# Reading the interface between a minibinder and an Acinetobacter tautomerase family protein

The target was a tautomerase family protein from Acinetobacter. Its binding site was a mostly helical surface on which charged side chains, many of them acidic, mixed with small and greasy ones.

Target sequence: MPSTQIHVRKNYSQDEARAIIEAVHTALSTVFQLPQYDRNIRLVEHAPEHFAYPLYLTQPASFTWIEVDCFVGRSLETKRRLYQLLVQHLAELGIPQDHISILIRESNLENWGIRGGQAASDVNLGFDVNI

The binder was a helical miniprotein of 74 residues that faced this site with its second and third helices.

Starting sequence: MREREIERAERRGLRLIDRRLRDPSGREFLRRFLRSALDFIRANPDGDLAEQVDEVLERLGRLVRIFARDERNQ

Predicted starting complex, target first:
């Protein structure tokens, strides 16, 4: 049950923004083996003057910062696959691979409030997080 | 030899884009996606070609539905 924010500059049409969301979700769904209903993702557009970028970038309008919050337990190998697939999917939409930065933030189940206000550690999730 | 199958997939994808969308910028965006996705297949010759092509066309289909819905909502 990851929760993902995609941070971009205001640069995309509505359809292009939705394509970016779809590309990121598809990569997450594939690598984390998410159930079909598990879609928790937001695109956050920033005014250009509010979105600083690494100065070596050749297409600063395409700078993309991705933050993935998820349960602890995924292996480093799974994370490597995620990074590579995220970068590939966004490159297919015209975002240069070196313009994409990804941060995974893991937290214990007790820090997630789900299913009507329950700690995730108190419920039967019905799937394996350790992959 | 894999190239003939990739070119066939490209023609299928282009037909889908042209059949479903009218907006020129949307069409161009998805054509670029299709071309780039197939280039990734070309760069990874050890993969299962049929599976790779099916995956690209499925992903294109989802994007086409997104873009087509927005044209109706304008």
């Amino acid at each position: 049950m990851p929760s993902t924010q995609i941070h971009v500059r205001k640069n995309y049409s509505q359809d292009e923004a939705r394509a970016i969301i779809e590309a990121v979700h598809t990569a997450l769904s594939t690598v984390f083996q998410l159930p079909q209903y598990d879609r928790n993702i937001r695109l956050v557009e920033h005014a250009p003057e509010h979105f600083a970028y690494p100065l070596y970038l050749t297409q600063p309008a395409s700078f993309t910062w991705i933050e993935v919050d998820c349960f602890v337990g995924r292996s480093l190998e799974t994370k490597r696959r995620l990074y590579q697939l995220l970068v590939q999917h966004l490159a297919e939409l015209g975002i240069p691979q070196d313009h994409i930065s990804i941060l995974i933030r893991e937290s214990n189940l007790e820090n997630w409030g789900i299913r009507g206000g329950q700690a995730a550690s108190d419920v039967n999730l019905g799937f394996d997080v350790n992959i | 030899m894999r190239e003939r199958e990739i070119e066939r997939a490209e023609r299928r994808g282009l037909r889908l884009i042209d059949r479903r969308l009218r907006d020129p910028s949307g069409r161009e965006f998805l054509r670029r996606f299709l071309r780039s996705a197939l280039d990734f297949i070309r760069a990874n010759p050890d993969g299962d070609l049929a599976e790779q092509v099916d995956e690209v066309l499925e992903r294109l289909g989802r994007l086409v539905r997104i873009f087509a819905r927005d044209e109706r909502n304008q």

Both the structures and the effect of each change on binding were computed, not measured. Each variant made one substitution in the best design so far and was compared with that design.

## Helix 2 beside target Glu92 and Leu93

Phe33Val replaced a binder ring that lay against target Glu92 and Leu93. When the binder carried this substitution, its predicted affinity fell sharply. The variant could not be placed reliably on the target, perhaps because valine is too short to fill the ring's space and is less comfortable in a helix.

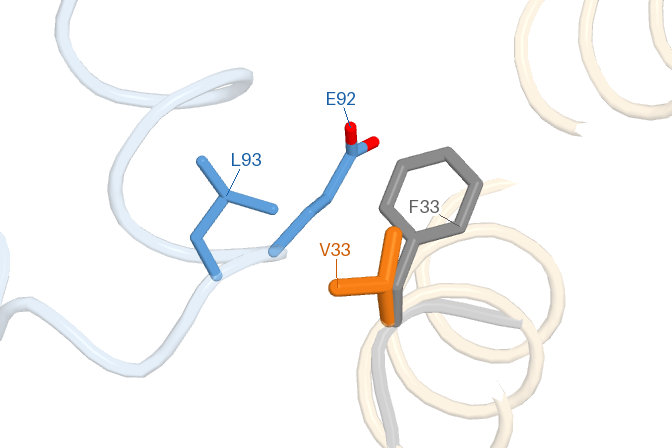
Phe33Val is overlaid on the earlier pose, with the old side chain in gray, the new one in orange and target Glu92 and Leu93 in blue. The close-ups each come from a single predicted structure, whose polar contacts are dashed; the text follows the consensus of the predictions, so the two can differ.

Next door, Arg32Tyr altered a binder residue that only grazed target Glu92. The change was predicted to hurt binding badly, and no dependable binding mode emerged. So light a contact does not explain the loss, although a positive charge may have been useful near this acidic surface.

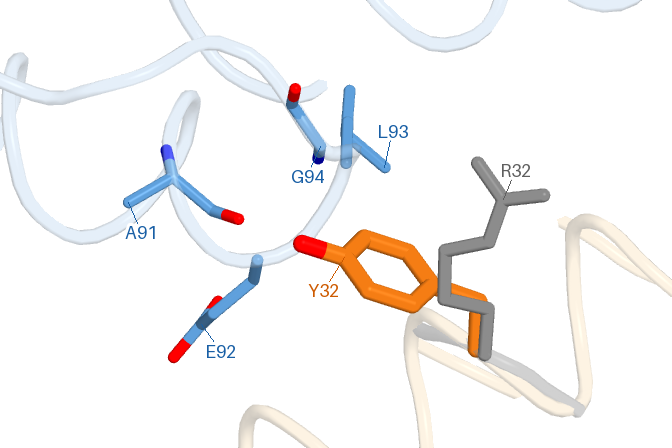
Arg32Tyr is overlaid on the earlier pose beside target Ala91, Glu92, Leu93 and Gly94.

Phe33Tyr added a hydroxyl to the binder ring resting on target Glu92 and Leu93. The binder ended up with far worse predicted binding and an uncertain position on the target. The hydroxyl may have lacked room or a hydrogen-bond partner. Together with the valine result, this suggested that both the size and the nonpolar tip of phenylalanine mattered.

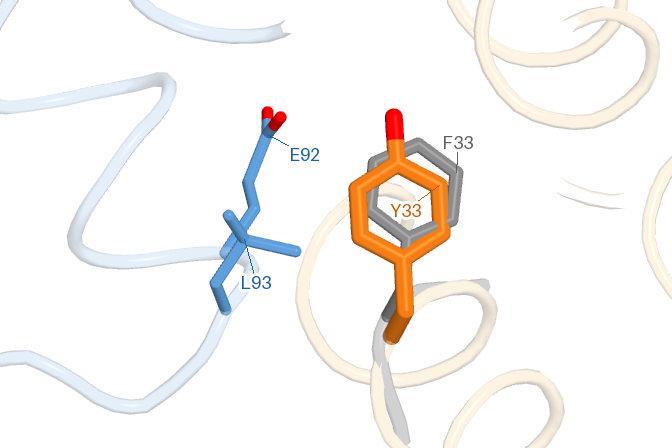
Phe33Tyr is shown with target Glu92 and Leu93.

## Helix 3 beside target Asp15

Asp70Ser changed a binder residue with mixed contacts: it formed a salt bridge with target Arg18 but also pressed against target Asp15, another negative charge. The substitution was predicted to strengthen binding and was carried forward. Serine hydrogen-bonded to Asp15, and turning a repulsion into an attraction probably outweighed the lost salt bridge.

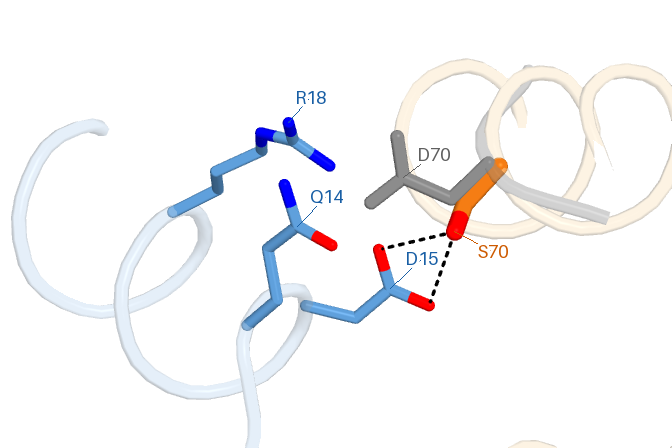
Asp70Ser is shown with target Gln14, Asp15 and Arg18.

## Along the face of helix 2

Ala37Leu enlarged a binder side chain whose methyl group sat against target Glu92. With leucine there, computed affinity dropped steeply, and the model gave no trustworthy complex. Alanine often marks a spot where two surfaces approach closely, so leucine may have held them apart.

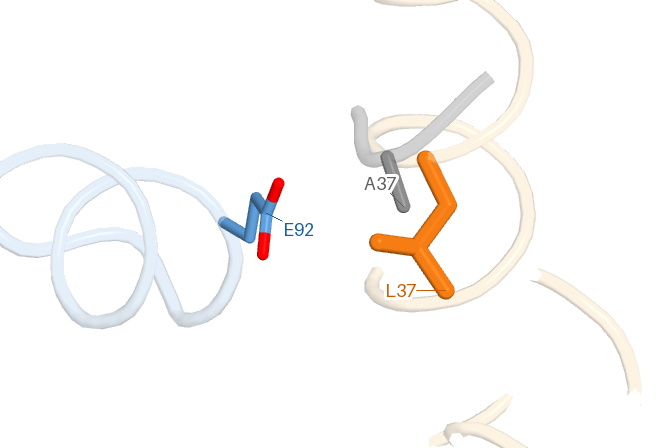
Ala37Leu is shown with target Glu92.

Ala37Asp put a carboxylate where the same methyl group met target Glu92. This change greatly hurt predicted binding and left the arrangement of the partners unresolved. Aspartate is larger than alanine, and it probably added charge repulsion to the crowding.

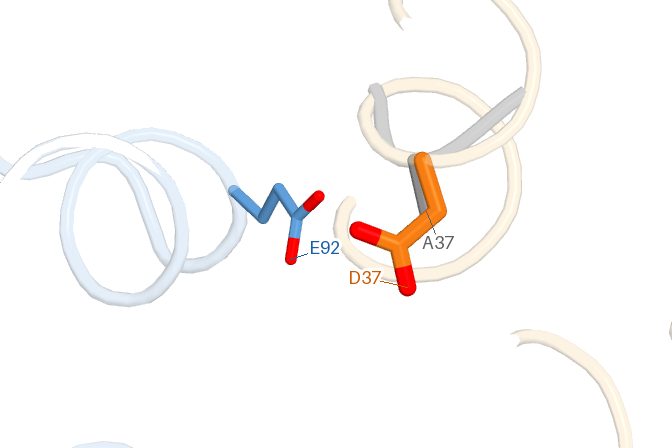
Ala37Asp is overlaid on the earlier pose beside target Glu92.

Phe29Val shortened a binder side chain that spanned target Glu16, Ala19 and Leu93. The variant was expected to bind far more weakly, and it had no convincing bound structure. The ring had linked two helical stretches of the site, a reach that valine probably could not match.

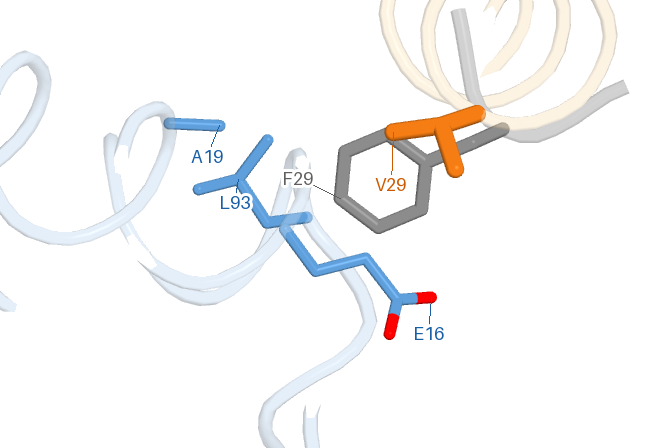
Phe29Val is shown with target Glu16, Ala19 and Leu93.

Phe40Glu swapped the binder ring covering target Gln88, Ala91 and Glu92 for an acid. In the computational screen, it was predicted to weaken binding greatly. Its contacts could not be assigned reliably, but losing a broad packing surface and bringing negative charge near Glu92 were both plausible costs.

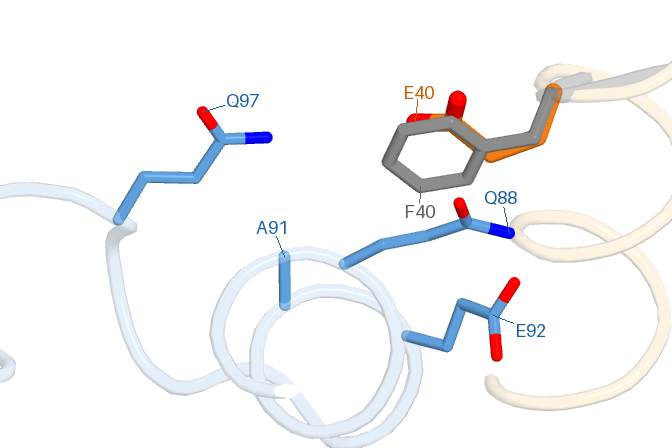
Phe40Glu is overlaid on the earlier pose beside target Gln88, Ala91, Glu92 and Gln97.

## Helix 3 near target Arg18

Arg69Glu reversed the charge of a binder residue that had no consistent contact with the target. With this substitution, predicted affinity rose, and it joined Ser70 in the best design so far. The glutamate formed a salt bridge with target Arg18, a likely source of the gain. Even on a largely acidic site, the nearest charge can matter more than the overall one.

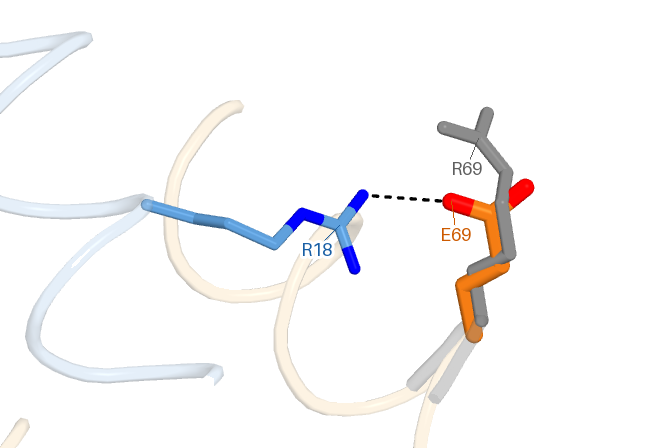
Arg69Glu is shown with target Arg18.

## The helix 2 face and outlying helix 1

Ala37Asn placed a neutral amide at the binder alanine that touched target Glu92. The change was computed to hurt binding severely, with no well-defined complex. Nonpolar, acidic and neutral polar replacements had now fared alike, which pointed to size as their shared problem.

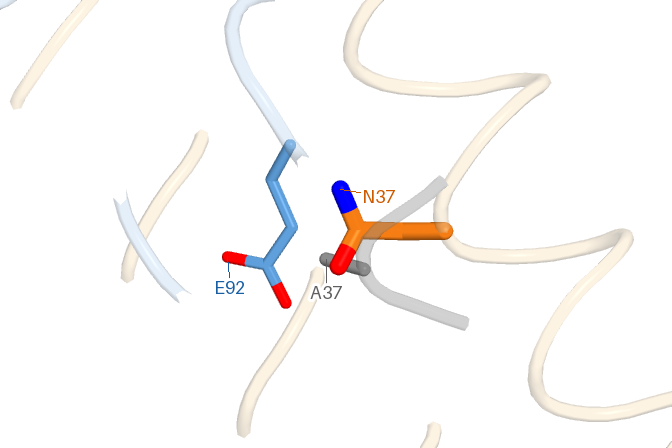
Ala37Asn is shown with target Glu92.

Arg8Ala trimmed a residue in binder helix 1 that made no lasting contact with the target. The binder was predicted to bind about as well as before, and the substitution was not kept. Alanine also stayed clear of the target, consistent with a position outside the interface.

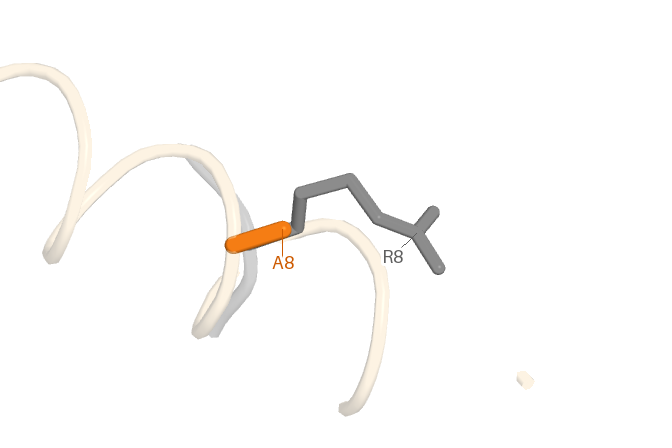
Arg8Ala is shown with no target residue close enough to draw.

Phe40Leu put a smaller nonpolar side chain where the binder ring met target Gln88, Ala91 and Glu92. It was predicted to weaken binding greatly, and the binder's placement became uncertain. Since neither leucine nor glutamate could stand in, the position probably depended on the breadth and flatness of the ring.

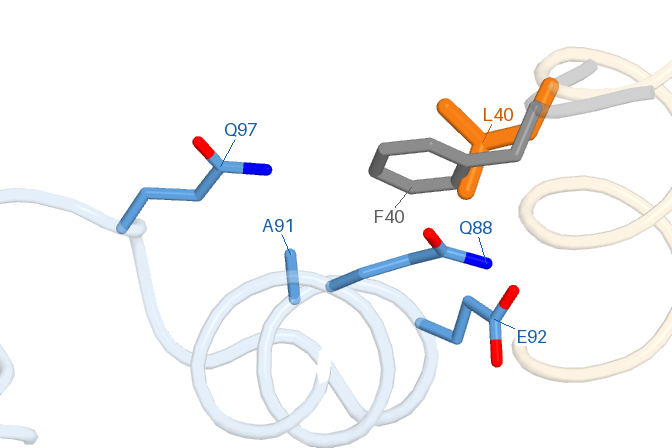
Phe40Leu is shown with target Gln88, Ala91, Glu92 and Gln97.

Phe29Asn replaced a binder ring that, in the best design so far, rested on target Glu16 and Leu93. When the binder carried asparagine there, modelled affinity fell sharply and no reliable complex remained. As with valine, the likely cause was lost packing, here perhaps compounded by setting a polar group against Leu93.

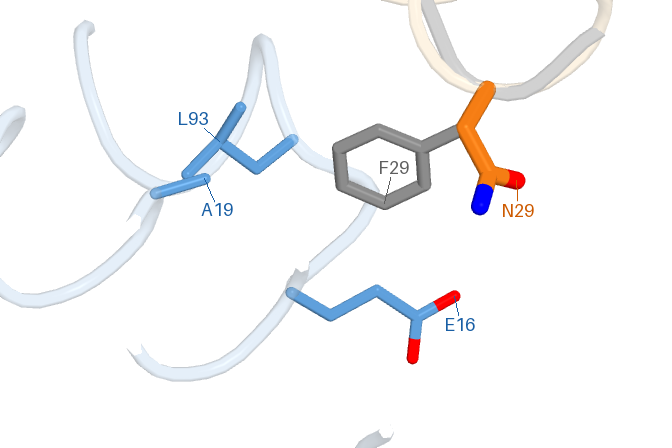
Phe29Asn is overlaid on the earlier pose beside target Glu16, Ala19 and Leu93.

## The polar contacts of helix 3

Arg59Gln removed the charge from a binder residue that lay against target Thr26 and His89 and formed a salt bridge with target Glu92. The change was predicted to hurt binding badly, and the model could not settle on a bound arrangement. Being shorter and neutral, glutamine could not keep the salt bridge and probably gave up some packing too.

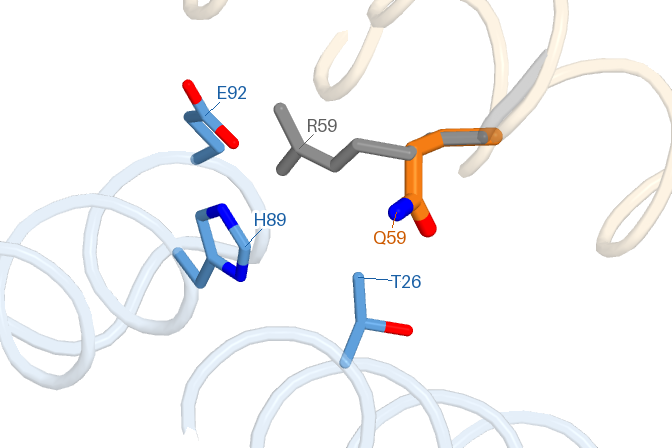
Arg59Gln is overlaid on the earlier pose beside target Thr26, His89 and Glu92.

Ser70Gln lengthened the binder side chain that hydrogen-bonded to target Asp15. The binder ended up with much worse predicted binding. Glutamine still touched Asp15, but its hydrogen bond went to target Gln14. A short, neutral donor seemed to suit this spot better than either an acid or a long amide, though the contacts alone did not account for so large a drop.

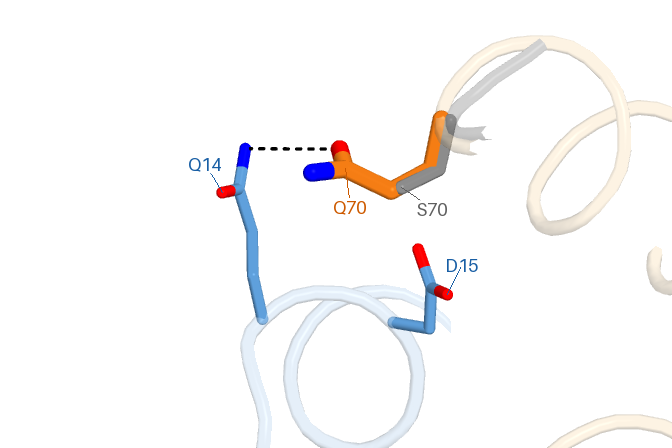
Ser70Gln is shown with target Gln14 and Asp15.

## Helix 2 at and around target Glu92

Ser36Asn introduced an amide where a binder serine leaned on target Glu92. In the screen, it was predicted to strengthen binding, and it was kept alongside Glu69 and Ser70. Asparagine preserved the packing and added a hydrogen bond to the backbone of Glu92, probably because it reached farther than serine. Elsewhere, binder Phe67 gained contact with target Glu16, which may also have contributed.

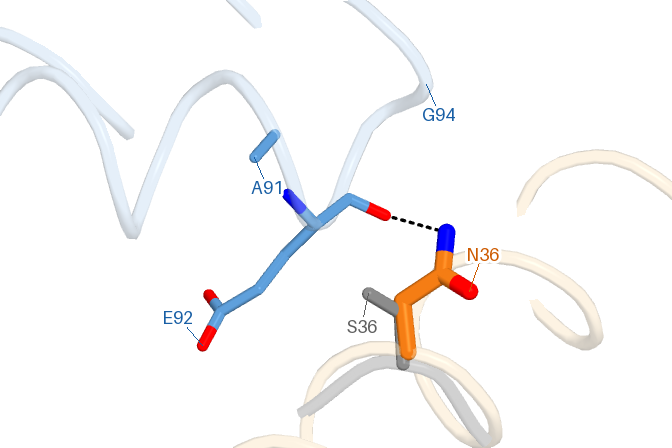
Ser36Asn is shown with target Ala91, Glu92 and Gly94.

Ile41Val removed one carbon from a binder residue with no persistent target contact. With valine there, predicted affinity held about steady, and isoleucine was retained. Valine did not engage the target either, so this conservative swap presumably left the interface undisturbed.

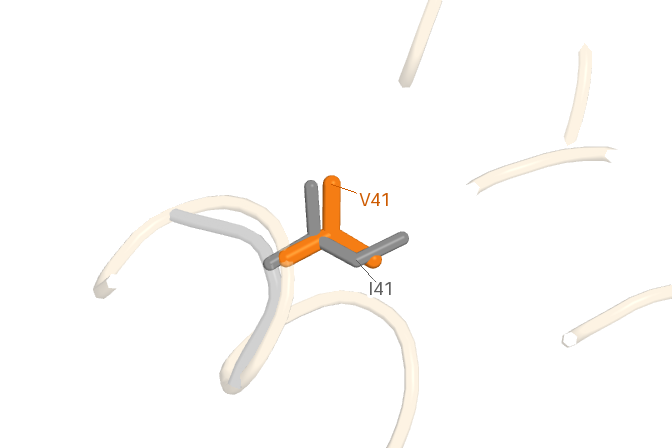
Ile41Val is shown with no target residue close enough to draw.

## The interface as a whole

The best design overall combined Ser36Asn, Arg69Glu and Asp70Ser. It was predicted to bind far better than the starting design, and its interface was modelled with confidence. The salt bridge from binder Glu69 to target Arg18 was not among the steady contacts of this final model, so that pairing was less certain than the hydrogen bonds from binder Asn36 and Ser70.

Final sequence: MREREIERAERRGLRLIDRRLRDPSGREFLRRFLRNALDFIRANPDGDLAEQVDEVLERLGRLVRIFAESERNQ

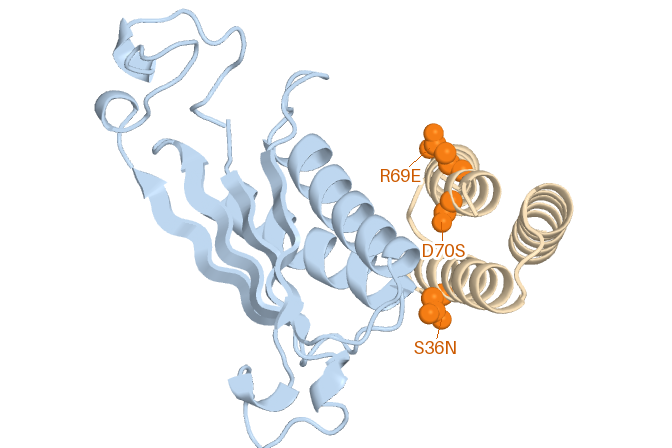
The final complex is shown with the target in pale blue, the binder in pale orange and the side chains that differ from the start as orange spheres.

Against this target, the predictions favored a binder helix 2 with phenylalanines at 29, 33 and 40, covering the surface around target Glu92 and Leu93. Between the rings, they preferred a small alanine at 37 and an asparagine at 36 able to reach the target backbone. Arginine was favored over the alternatives tried at binder position 59, where it paired with target Glu92, and at 32, where its role was unclear.

Farther along helix 3, the predictions favored an acid at 69 near target Arg18 and a short, neutral hydrogen-bond donor at 70 facing target Asp15. Binder Arg62 paired with target Glu22, while binder Leu63, Ile66 and Phe67 supplied packing, although no variant tested those positions. The predictions argued against shrinking the helix 2 rings or making them polar, adding bulk at 37, giving up the arginine at 32 or 59, and placing an acid or a long amide at 70.